User: A methionine on a helix, ringed by binder side chains, marks this site on a YCII-related domain-containing protein from Devosiaceae. The binder is a nanobody.

Target: MKFLTMVKTLNPEVARQPPQALMQAIVQLGMEAGARMTETGGMSLAGTVSTRQGQLLTDGPFAEAKEMVGGYAIYELDSDAEIVRWTERFVELHRKHWPEWDGEVTILHLQQFNMAG

Starting nanobody: QGQLVESGGGLVQPGGSLRLSCADAGSTAIFSAKAWYRQAPGKERELVARIDKDGSTGYADFVKGRFTISRDNAKSTLYLQMNSLKPEDTAMYYCARLDAVGYDLRFYWGQGTRVTVSA

The predicted pose of the binder on its target:
Amino acid sequence: MKFLTMVKTLNPEVARQPPQALMQAIVQLGMEAGARMTETGGMSLAGTVSTRQGQLLTDGPFAEAKEMVGGYAIYELDSDAEIVRWTERFVELHRKHWPEWDGEVTILHLQQFNMAG
Amino acid sequence: QGQLVESGGGLVQPGGSLRLSCADAGSTAIFSAKAWYRQAPGKERELVARIDKDGSTGYADFVKGRFTISRDNAKSTLYLQMNSLKPEDTAMYYCARLDAVGYDLRFYWGQGTRVTVSA
């Protein structure tokens, strides 16, 4: 099963830079996940394009307007219970090493449908 | 980023020893760790041993004191000393480096070296 996680800092005016102890702990957790963590990266909001009542609405692009500082990871795991446990461990490292951080991790299933019929 | 190259695999009898080496010329990240993983046929790749930037080490439970991870920073080389080898240790062994910048964690994998433990 493939999952996308997205970490988001909710108080970036207070929690601006992760402590070194947190970064070391996240590396250790990543080593344990190993090949099950297939991709990671940083995230920032670039903009939105939407339609509302037939009107095209464009907001952005945002240059360095980093209202959301975060990251993402893609995992290959066997169950929902596994990704929840990995994510709880990740968030707990933040509680331990960065107690002023308010944040959340969104967990999404990434589904691939058989298109051959 | 640099290429990781493993060596030292081979065929060995149960109870024997091997020393794996990994040349890794390219690490420049703020936070990095290095590790040995293994993958037996039909199984998932699993962590065997890790060594962090500060020299702290960790081992999988199945190692039970038989393997030792070490490094030579001057040569950018990672080692795995494997003693008291068992048939269940038969696998492809991979060297890996995990580099981190913020939440961006990137694995660099070697091509692997085969270890076969059989009578």
């Amino acid at each position: 099963m493939k999952f996308l996680t997205m970490v988001k800092t909710l108080n970036p005016e207070v929690a601006r830079q992760p402590p070194q102890a947190l970064m070391q702990a996240i590396v250790q957790l990543g080593m344990e996940a190993g090949a099950r963590m297939t991709e990671t990266g940083g995230m920032s909001l670039a903009g939105t394009v939407s339609t509302r009542q037939g009107q095209l609405l464009t907001d952005g692009p945002f240059a360095e307007a980093k209202e959301m500082v975060g990251g993402y990871a893609i995992y290959e795991l066997d169950s929902d219970a596994e990704i929840v446990r990995w994510t709880e461990r990740f968030v707990e490292l933040h509680r331990k090493h960065w107690p002023e951080w308010d944040g959340e991790v969104t967990i999404l299933h990434l589904q691939q449908f058989n298109m051959a019929g | 980023q640099g290429q990781l190259v493993e060596s030292g695999g081979g065929l060995v009898q149960p109870g024997g020893s091997l020393r794996l080496s990994c040349a890794d010329a390219g690490s420049t990240a703020i936070f990095s760790a290095k590790a040995w993983y293994r993958q037996a046929p039909g199984k998932e790749r699993e962590l065997v041993a890790r060594i962090d930037k500060d020299g702290s080490t960790g081992y999988a439970d199945f190692v039970k004191g038989r393997f030792t991870i070490s490094r030579d920073n001057a040569k950018s080389t990672l080692y795995l000393q494997m003693n008291s080898l068992k048939p269940e240790d038969t696998a492809m062994y991979y060297c890996a480096r995990l580099d981190a910048v913020g939440y961006d964690l990137r694995f660099y994998w070697g091509q692997g070296t085969r270890v076969t433990v059989s009578a």

How do they meet?

Model: That residue is target Met31, surrounded by the nanobody's Ala33, Tyr37, Leu98 and Phe107. CDR1 and CDR2 lie along the same helix, while CDR3 reaches toward the target's strands. Numbering is sequential along each chain, not by an antibody scheme. All structures and outcomes here come from computed predictions of the interface, not from measurements of affinity.

User: What does Arg50Tyr do in CDR2?

Model: Arg50 rests against target Gln28. The variant ranks about level with the starting design, which remains the current lead. Tyrosine touches the same glutamine, so either side chain seems adequate.

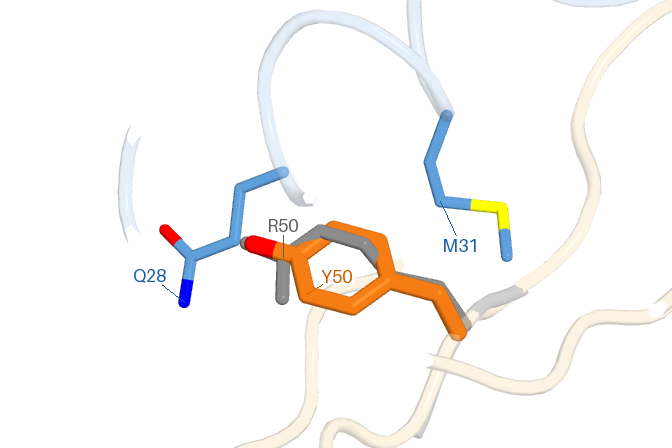
Arg50Tyr near target Gln28 and Met31, with the old side chain gray, the new one orange and target residues blue. These views use one predicted model apiece and draw its polar contacts as dashes; some don't hold up in repeat predictions, and the text doesn't count them.

User: And Leu98Tyr in CDR3?

Model: Leu98 sits against target Val27, Gly30 and Met31. With tyrosine, the design ranks far worse and is set aside. No reliable pose emerges, so the new contacts are unknown, but the ring may be too large to fit against the helix.

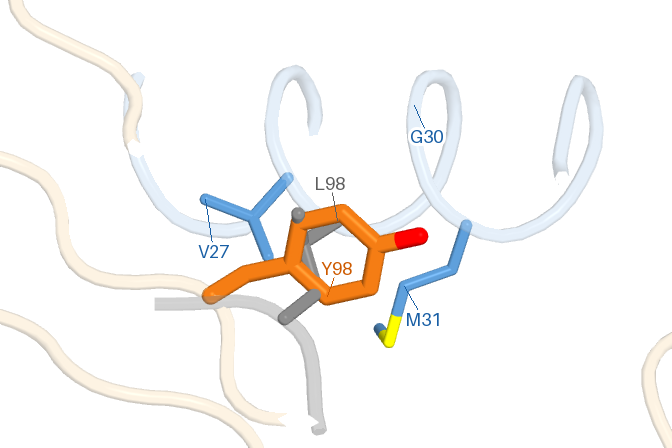
Leu98Tyr beside target Val27, Gly30 and Met31.

User: How does Ala33Phe fare in CDR1?

Model: Ala33 touches target Met31. This variant underperforms in silico and is dropped. The ring reaches target Val27 as well, and binder Glu44 gains a salt bridge to target Arg36, but binder Asp52 loses its hydrogen bond to target Gln28. The added bulk may shift how the nanobody sits.

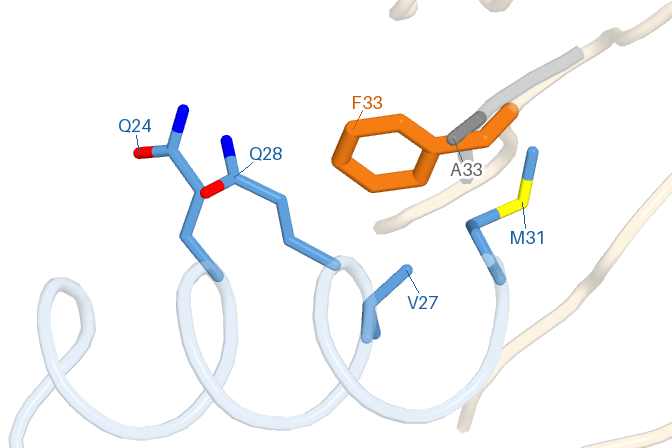
Ala33Phe with target Gln24, Val27, Gln28 and Met31.

User: What about Val101Asp in CDR3?

Model: Val101 has no consistent contact with the target. The variant ranks better and becomes the current lead. Aspartate only grazes target Met68, while binder Asp104 gains a hydrogen bond to the backbone of target Gly42 and binder Tyr103 leaves target Ile26. The benefit may be indirect, with a polar residue better suiting this part of the loop.

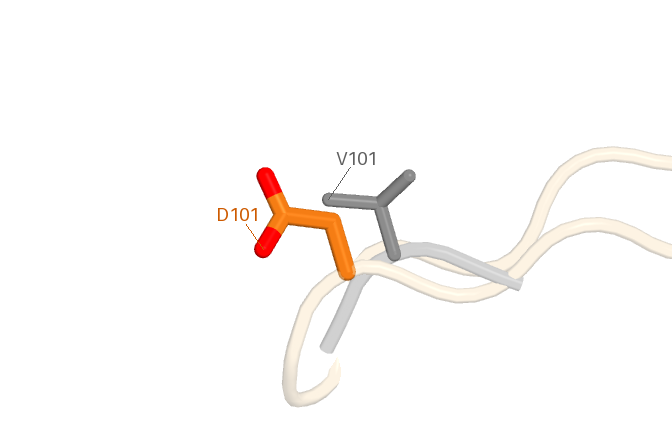
Val101Asp, with no target residue close enough to be drawn.

User: What happens with Phe31Tyr in CDR1?

Model: In the current lead, Phe31 lies against target Gln20 and Met23. Tyrosine ranks higher and is carried forward. It keeps those contacts and adds target Gln24 and Val27. Elsewhere, binder Ile30, Arg50 and Tyr103 pick up target Met23, Met31 and Pro18, respectively, while binder Phe107 leaves Met31. A ring with a polar tip plausibly suits this mix of glutamines and hydrophobic residues.

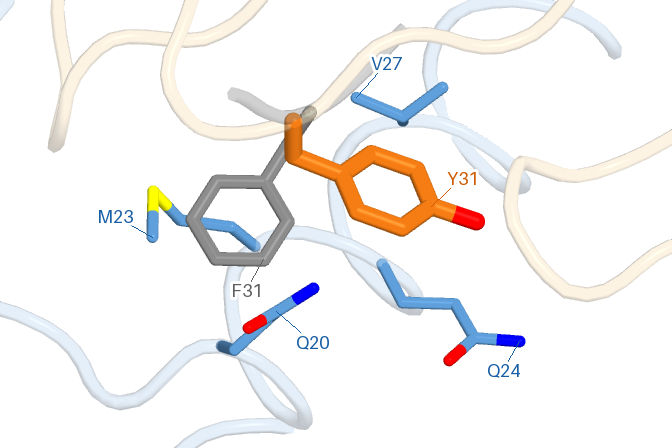
Phe31Tyr alongside target Gln20, Met23, Gln24 and Val27.

User: And Asp52Arg in CDR2?

Model: Asp52 hydrogen-bonds to target Gln28. By the model, the variant is far less likely to bind, so aspartate stays. Arginine loses that bond and only brushes target Gln24, while binder Ile30, Tyr31 and Ala35 each lose a contact along the helix. The long, positive side chain probably cannot fit where a short hydrogen-bond acceptor does.

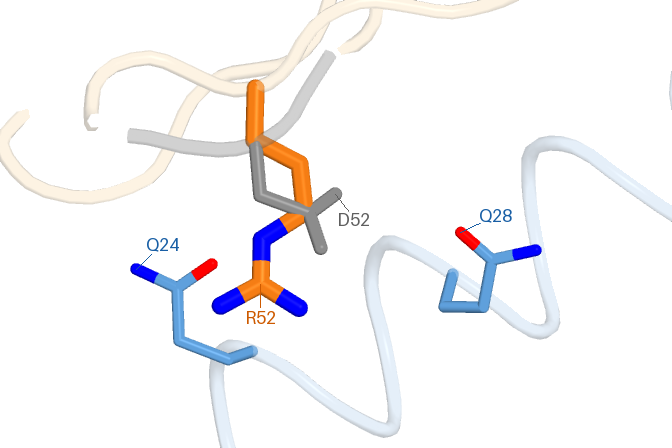
Asp52Arg near target Gln24 and Gln28.

User: What does Gly102Met do in CDR3?

Model: Gly102 skims target Pro18 and Met23. The mutation ranks lower and is not kept. Methionine settles against Pro18, but binder Tyr103 loses that same contact, and binder Ile30 and Arg50 come off target Met23 and Met31. The loop may need glycine's small size or flexibility.

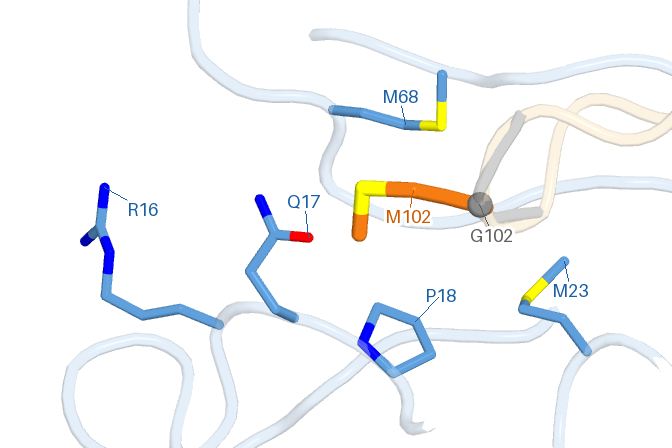
Gly102Met with target Arg16, Gln17, Pro18, Met23 and Met68.

User: How about Ala100Leu, in the same loop?

Model: Ala100 only just reaches target Met23 and Val27. The variant outperforms the current lead in silico and replaces it. Leucine nestles against target Met23, Ile26 and Val27, probably covering a hydrophobic patch that alanine leaves open. Binder Tyr31 also gains a hydrogen bond to target Gln24, and binder Glu44 a salt bridge to target Arg36, although binder Ala33, Tyr103 and Leu105 give up some packing.

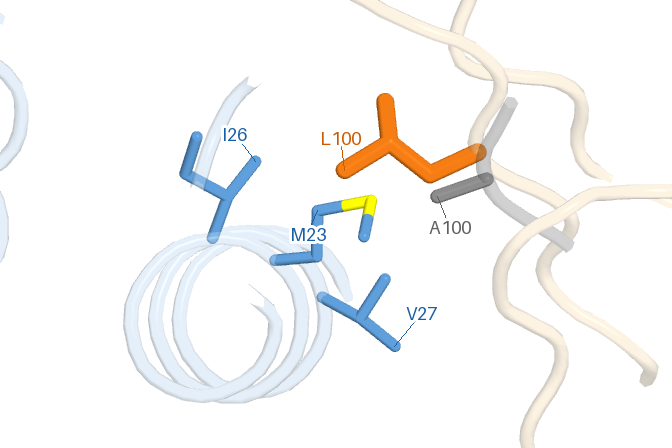
Ala100Leu beside target Met23, Ile26 and Val27.

User: What comes of Lys53Tyr in CDR2?

Model: Lys53 makes glancing contact with target Gln20. Tyrosine ranks worse, so lysine remains. The new residue hydrogen-bonds to Gln20 and lies against target Gln24, but binder Tyr31 loses both its bond and its packing there. The tyrosines may compete for that glutamine, at a cost that new contacts elsewhere do not repay.

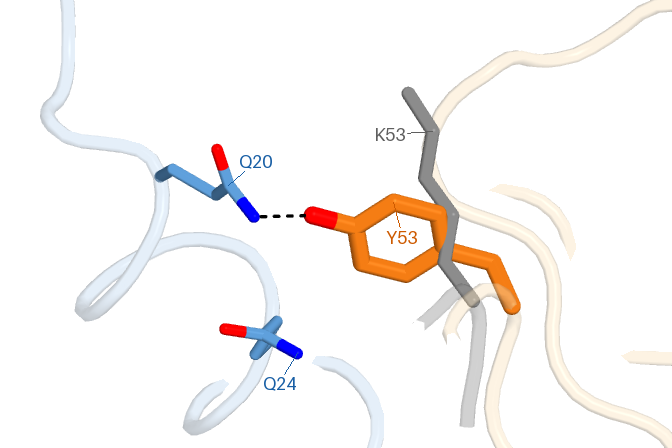
Lys53Tyr near target Gln20 and Gln24.

User: And the reversion, Tyr31Phe?

Model: Tyr31 now touches target Met23, Gln24 and Val27, and hydrogen-bonds to Gln24. Reverting underperforms in silico, and tyrosine is retained. Phenylalanine contacts target Gln20, Met23 and Gln24, without the bond or the Val27 contact. The rings differ only by a hydroxyl, so that group appears useful both with and without binder Leu100.

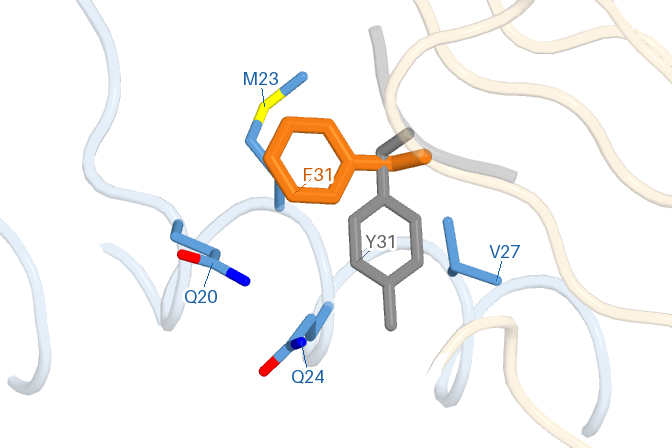
Tyr31Phe alongside target Gln20, Met23, Gln24 and Val27.

User: What does Asp101Thr change?

Model: Asp101 lightly brushes target Met68. The ranking hardly moves, and the current lead keeps aspartate. Threonine makes the same faint contact. Since it can stand in for aspartate, the earlier gain over valine may reflect polarity more than negative charge.

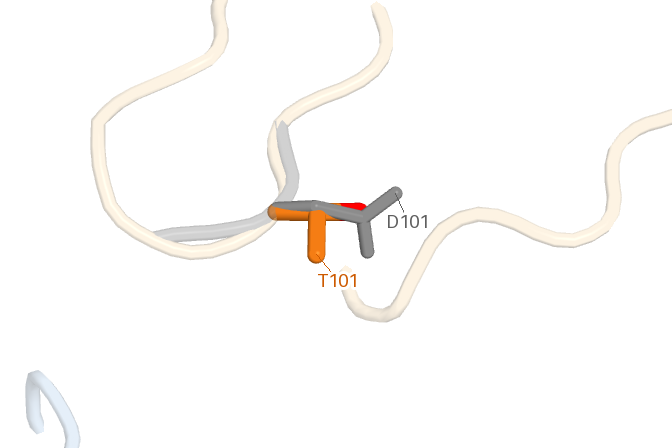
Asp101Thr, with no target residue near enough to be shown.

User: How does Leu100Gly fare?

Model: Leu100 covers target Met23, Ile26 and Val27. The glycine variant ranks far lower and is discarded. Only a slight touch on Val27 remains, and binder Tyr31 loses its hold on target Gln24. Together with the alanine comparison, this suggests that the patch needs a substantial hydrophobic side chain, though glycine may also loosen the loop.

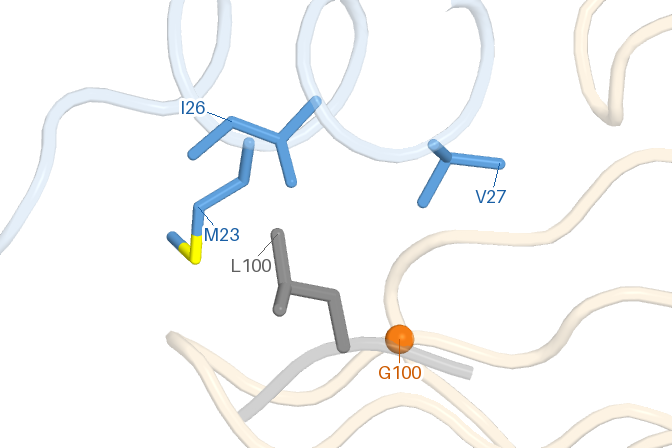
Leu100Gly beside target Met23, Ile26 and Val27.

User: What about Tyr103Gln in CDR3?

Model: Tyr103 sits among target Val7, Gly70, Phe90, His94 and Trp101, hydrogen-bonding to the histidine and tryptophan. Glutamine makes the design less likely to bind, by the model, and is not adopted. It keeps Val7 and Gly70 but loses the aromatic neighbours and the bonds. It probably lacks the reach and broad face to fill this pocket.

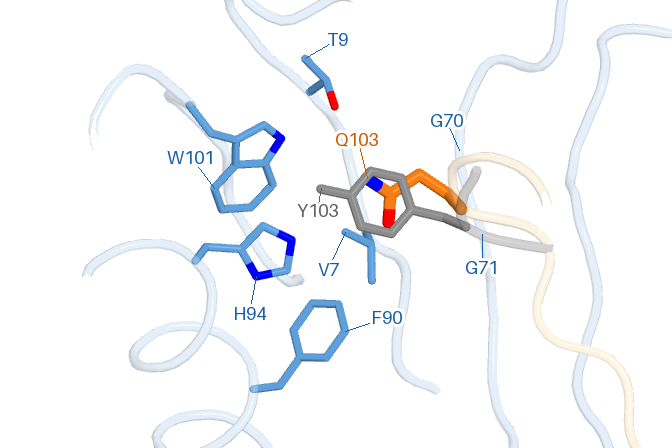
Tyr103Gln among target Val7, Thr9, Gly70, Gly71, Phe90, His94 and Trp101.

User: And Lys53Asn?

Model: Lys53 is at the edge of the interface, just reaching target Gln20. This variant ranks about the same, leaving the current lead in place. Asparagine also grazes Gln20 and, unlike tyrosine, seems small enough to leave binder Tyr31 undisturbed.

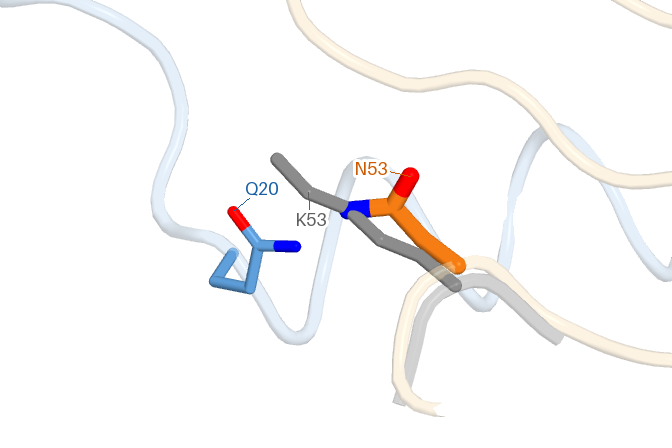
Lys53Asn near target Gln20.

User: What happens with Lys34Arg in CDR1?

Model: Lys34 has only marginal contact with target Met31. The result is a near tie in silico, so lysine stays. Arginine is just as marginal. Binder Ile30 and the backbone of binder Gly102 gain contacts with target Gln17, with no evident benefit.

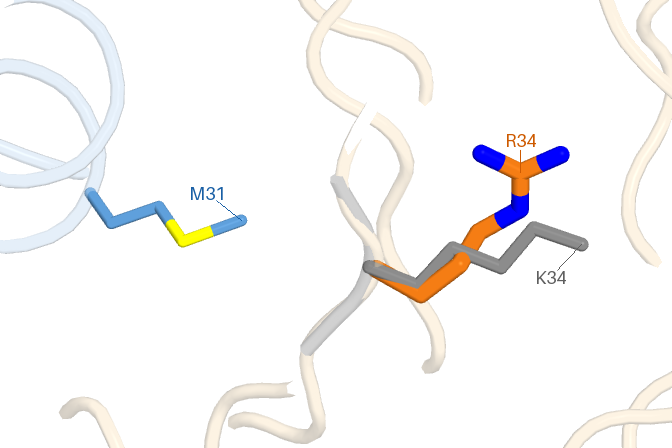
Lys34Arg beside target Met31.

User: How does Leu98Val compare?

Model: Leu98 lies against target Val27, Gly30 and Met31. Valine ranks on a par with it and is not carried forward. It keeps Val27 and Met31 but misses Gly30, and other binder residues lose some packing on target Gly34 and Ala35. The position appears to tolerate a smaller aliphatic residue much more readily than tyrosine's ring.

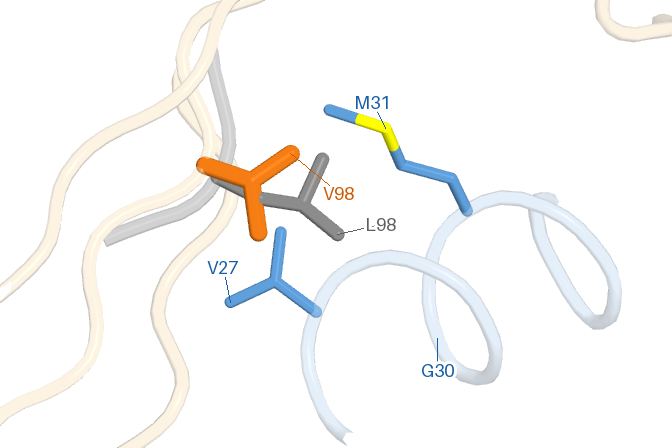
Leu98Val with target Val27, Gly30 and Met31.

User: What does Tyr103Gly do?

Model: Tyr103 occupies the pocket by target Val7 and Phe90, bonding to target His94 and Trp101. The variant ranks far worse and is rejected. Glycine makes no lasting target contact, and the hydrogen bond from binder Tyr31 and salt bridge from binder Glu44 also disappear. The order of tyrosine, then glutamine, then glycine suggests that filling the pocket matters.

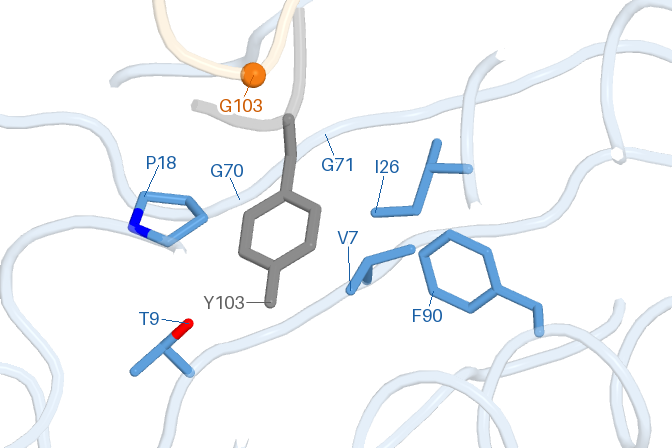
Tyr103Gly among target Val7, Thr9, Pro18, Ile26, Gly70, Gly71 and Phe90.

User: And Lys34Phe?

Model: Lys34 scarcely meets target Met31. By the model, the variant is about as likely to bind as the current lead, which stands. The ring hardly touches Met31 either, and the same contacts with target Gln17 appear as with arginine. This side chain probably contributes little to the interface.

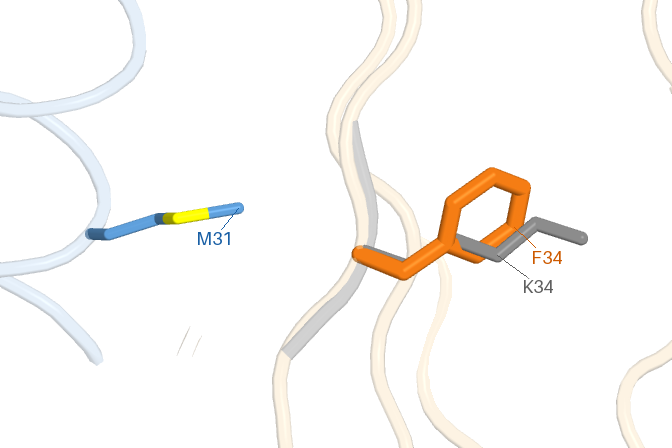
Lys34Phe beside target Met31.

User: What about Ile30Thr in CDR1?

Model: Ile30 leans on target Met23. The ranking is essentially unchanged, and isoleucine is kept. Threonine preserves the contact, so a smaller, more polar branched residue seems sufficient.

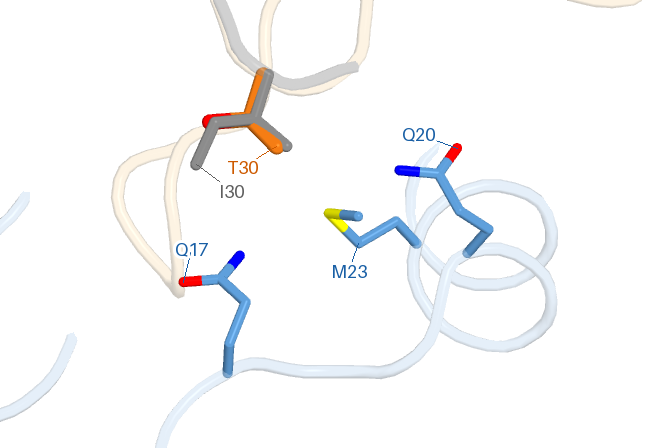
Ile30Thr near target Gln17, Gln20 and Met23.

User: Which design ranks best overall?

Model: The one carrying Phe31Tyr, Ala100Leu and Val101Asp. It ranks far better than the start, and its interface is predicted with confidence.

Final nanobody: QGQLVESGGGLVQPGGSLRLSCADAGSTAIYSAKAWYRQAPGKERELVARIDKDGSTGYADFVKGRFTISRDNAKSTLYLQMNSLKPEDTAMYYCARLDLDGYDLRFYWGQGTRVTVSA

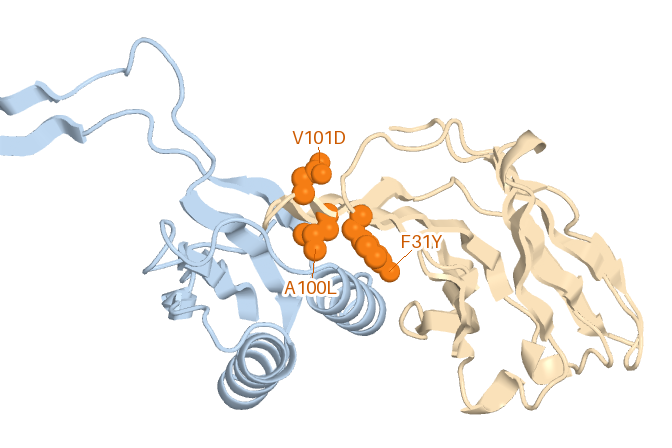
The final complex, with the target pale blue, the binder pale orange and the side chains that differ from the start as orange spheres.

User: So what does this target want from a binder?

Model: The predictions favor hydrophobic cover along the target helix, with hydrogen bonds to its glutamines. That means binder Leu100 on target Met23, Ile26 and Val27, and leucine or valine at binder position 98 against target Met31. Binder Tyr31 and Asp52 supply the bonds to target Gln24 and Gln28. Beside the helix, the predictions favor binder Tyr103 filling the aromatic pocket and bonding to target His94 and Trp101, supported by a polar residue at binder position 101 and glycine at 102.

Binder Tyr37, Asp104 and Leu105 add modelled hydrogen bonds, and binder Phe107 adds packing, though no variant tests them. Binder positions 30 and 34 tolerate the substitutions tried.

The predictions disfavor large rings at binder positions 33, 53 and 98, arginine at 52, methionine at 102, and shrinking 100 or 103. On this surface, a new contact appears to be worth little if it displaces a well-placed neighbour.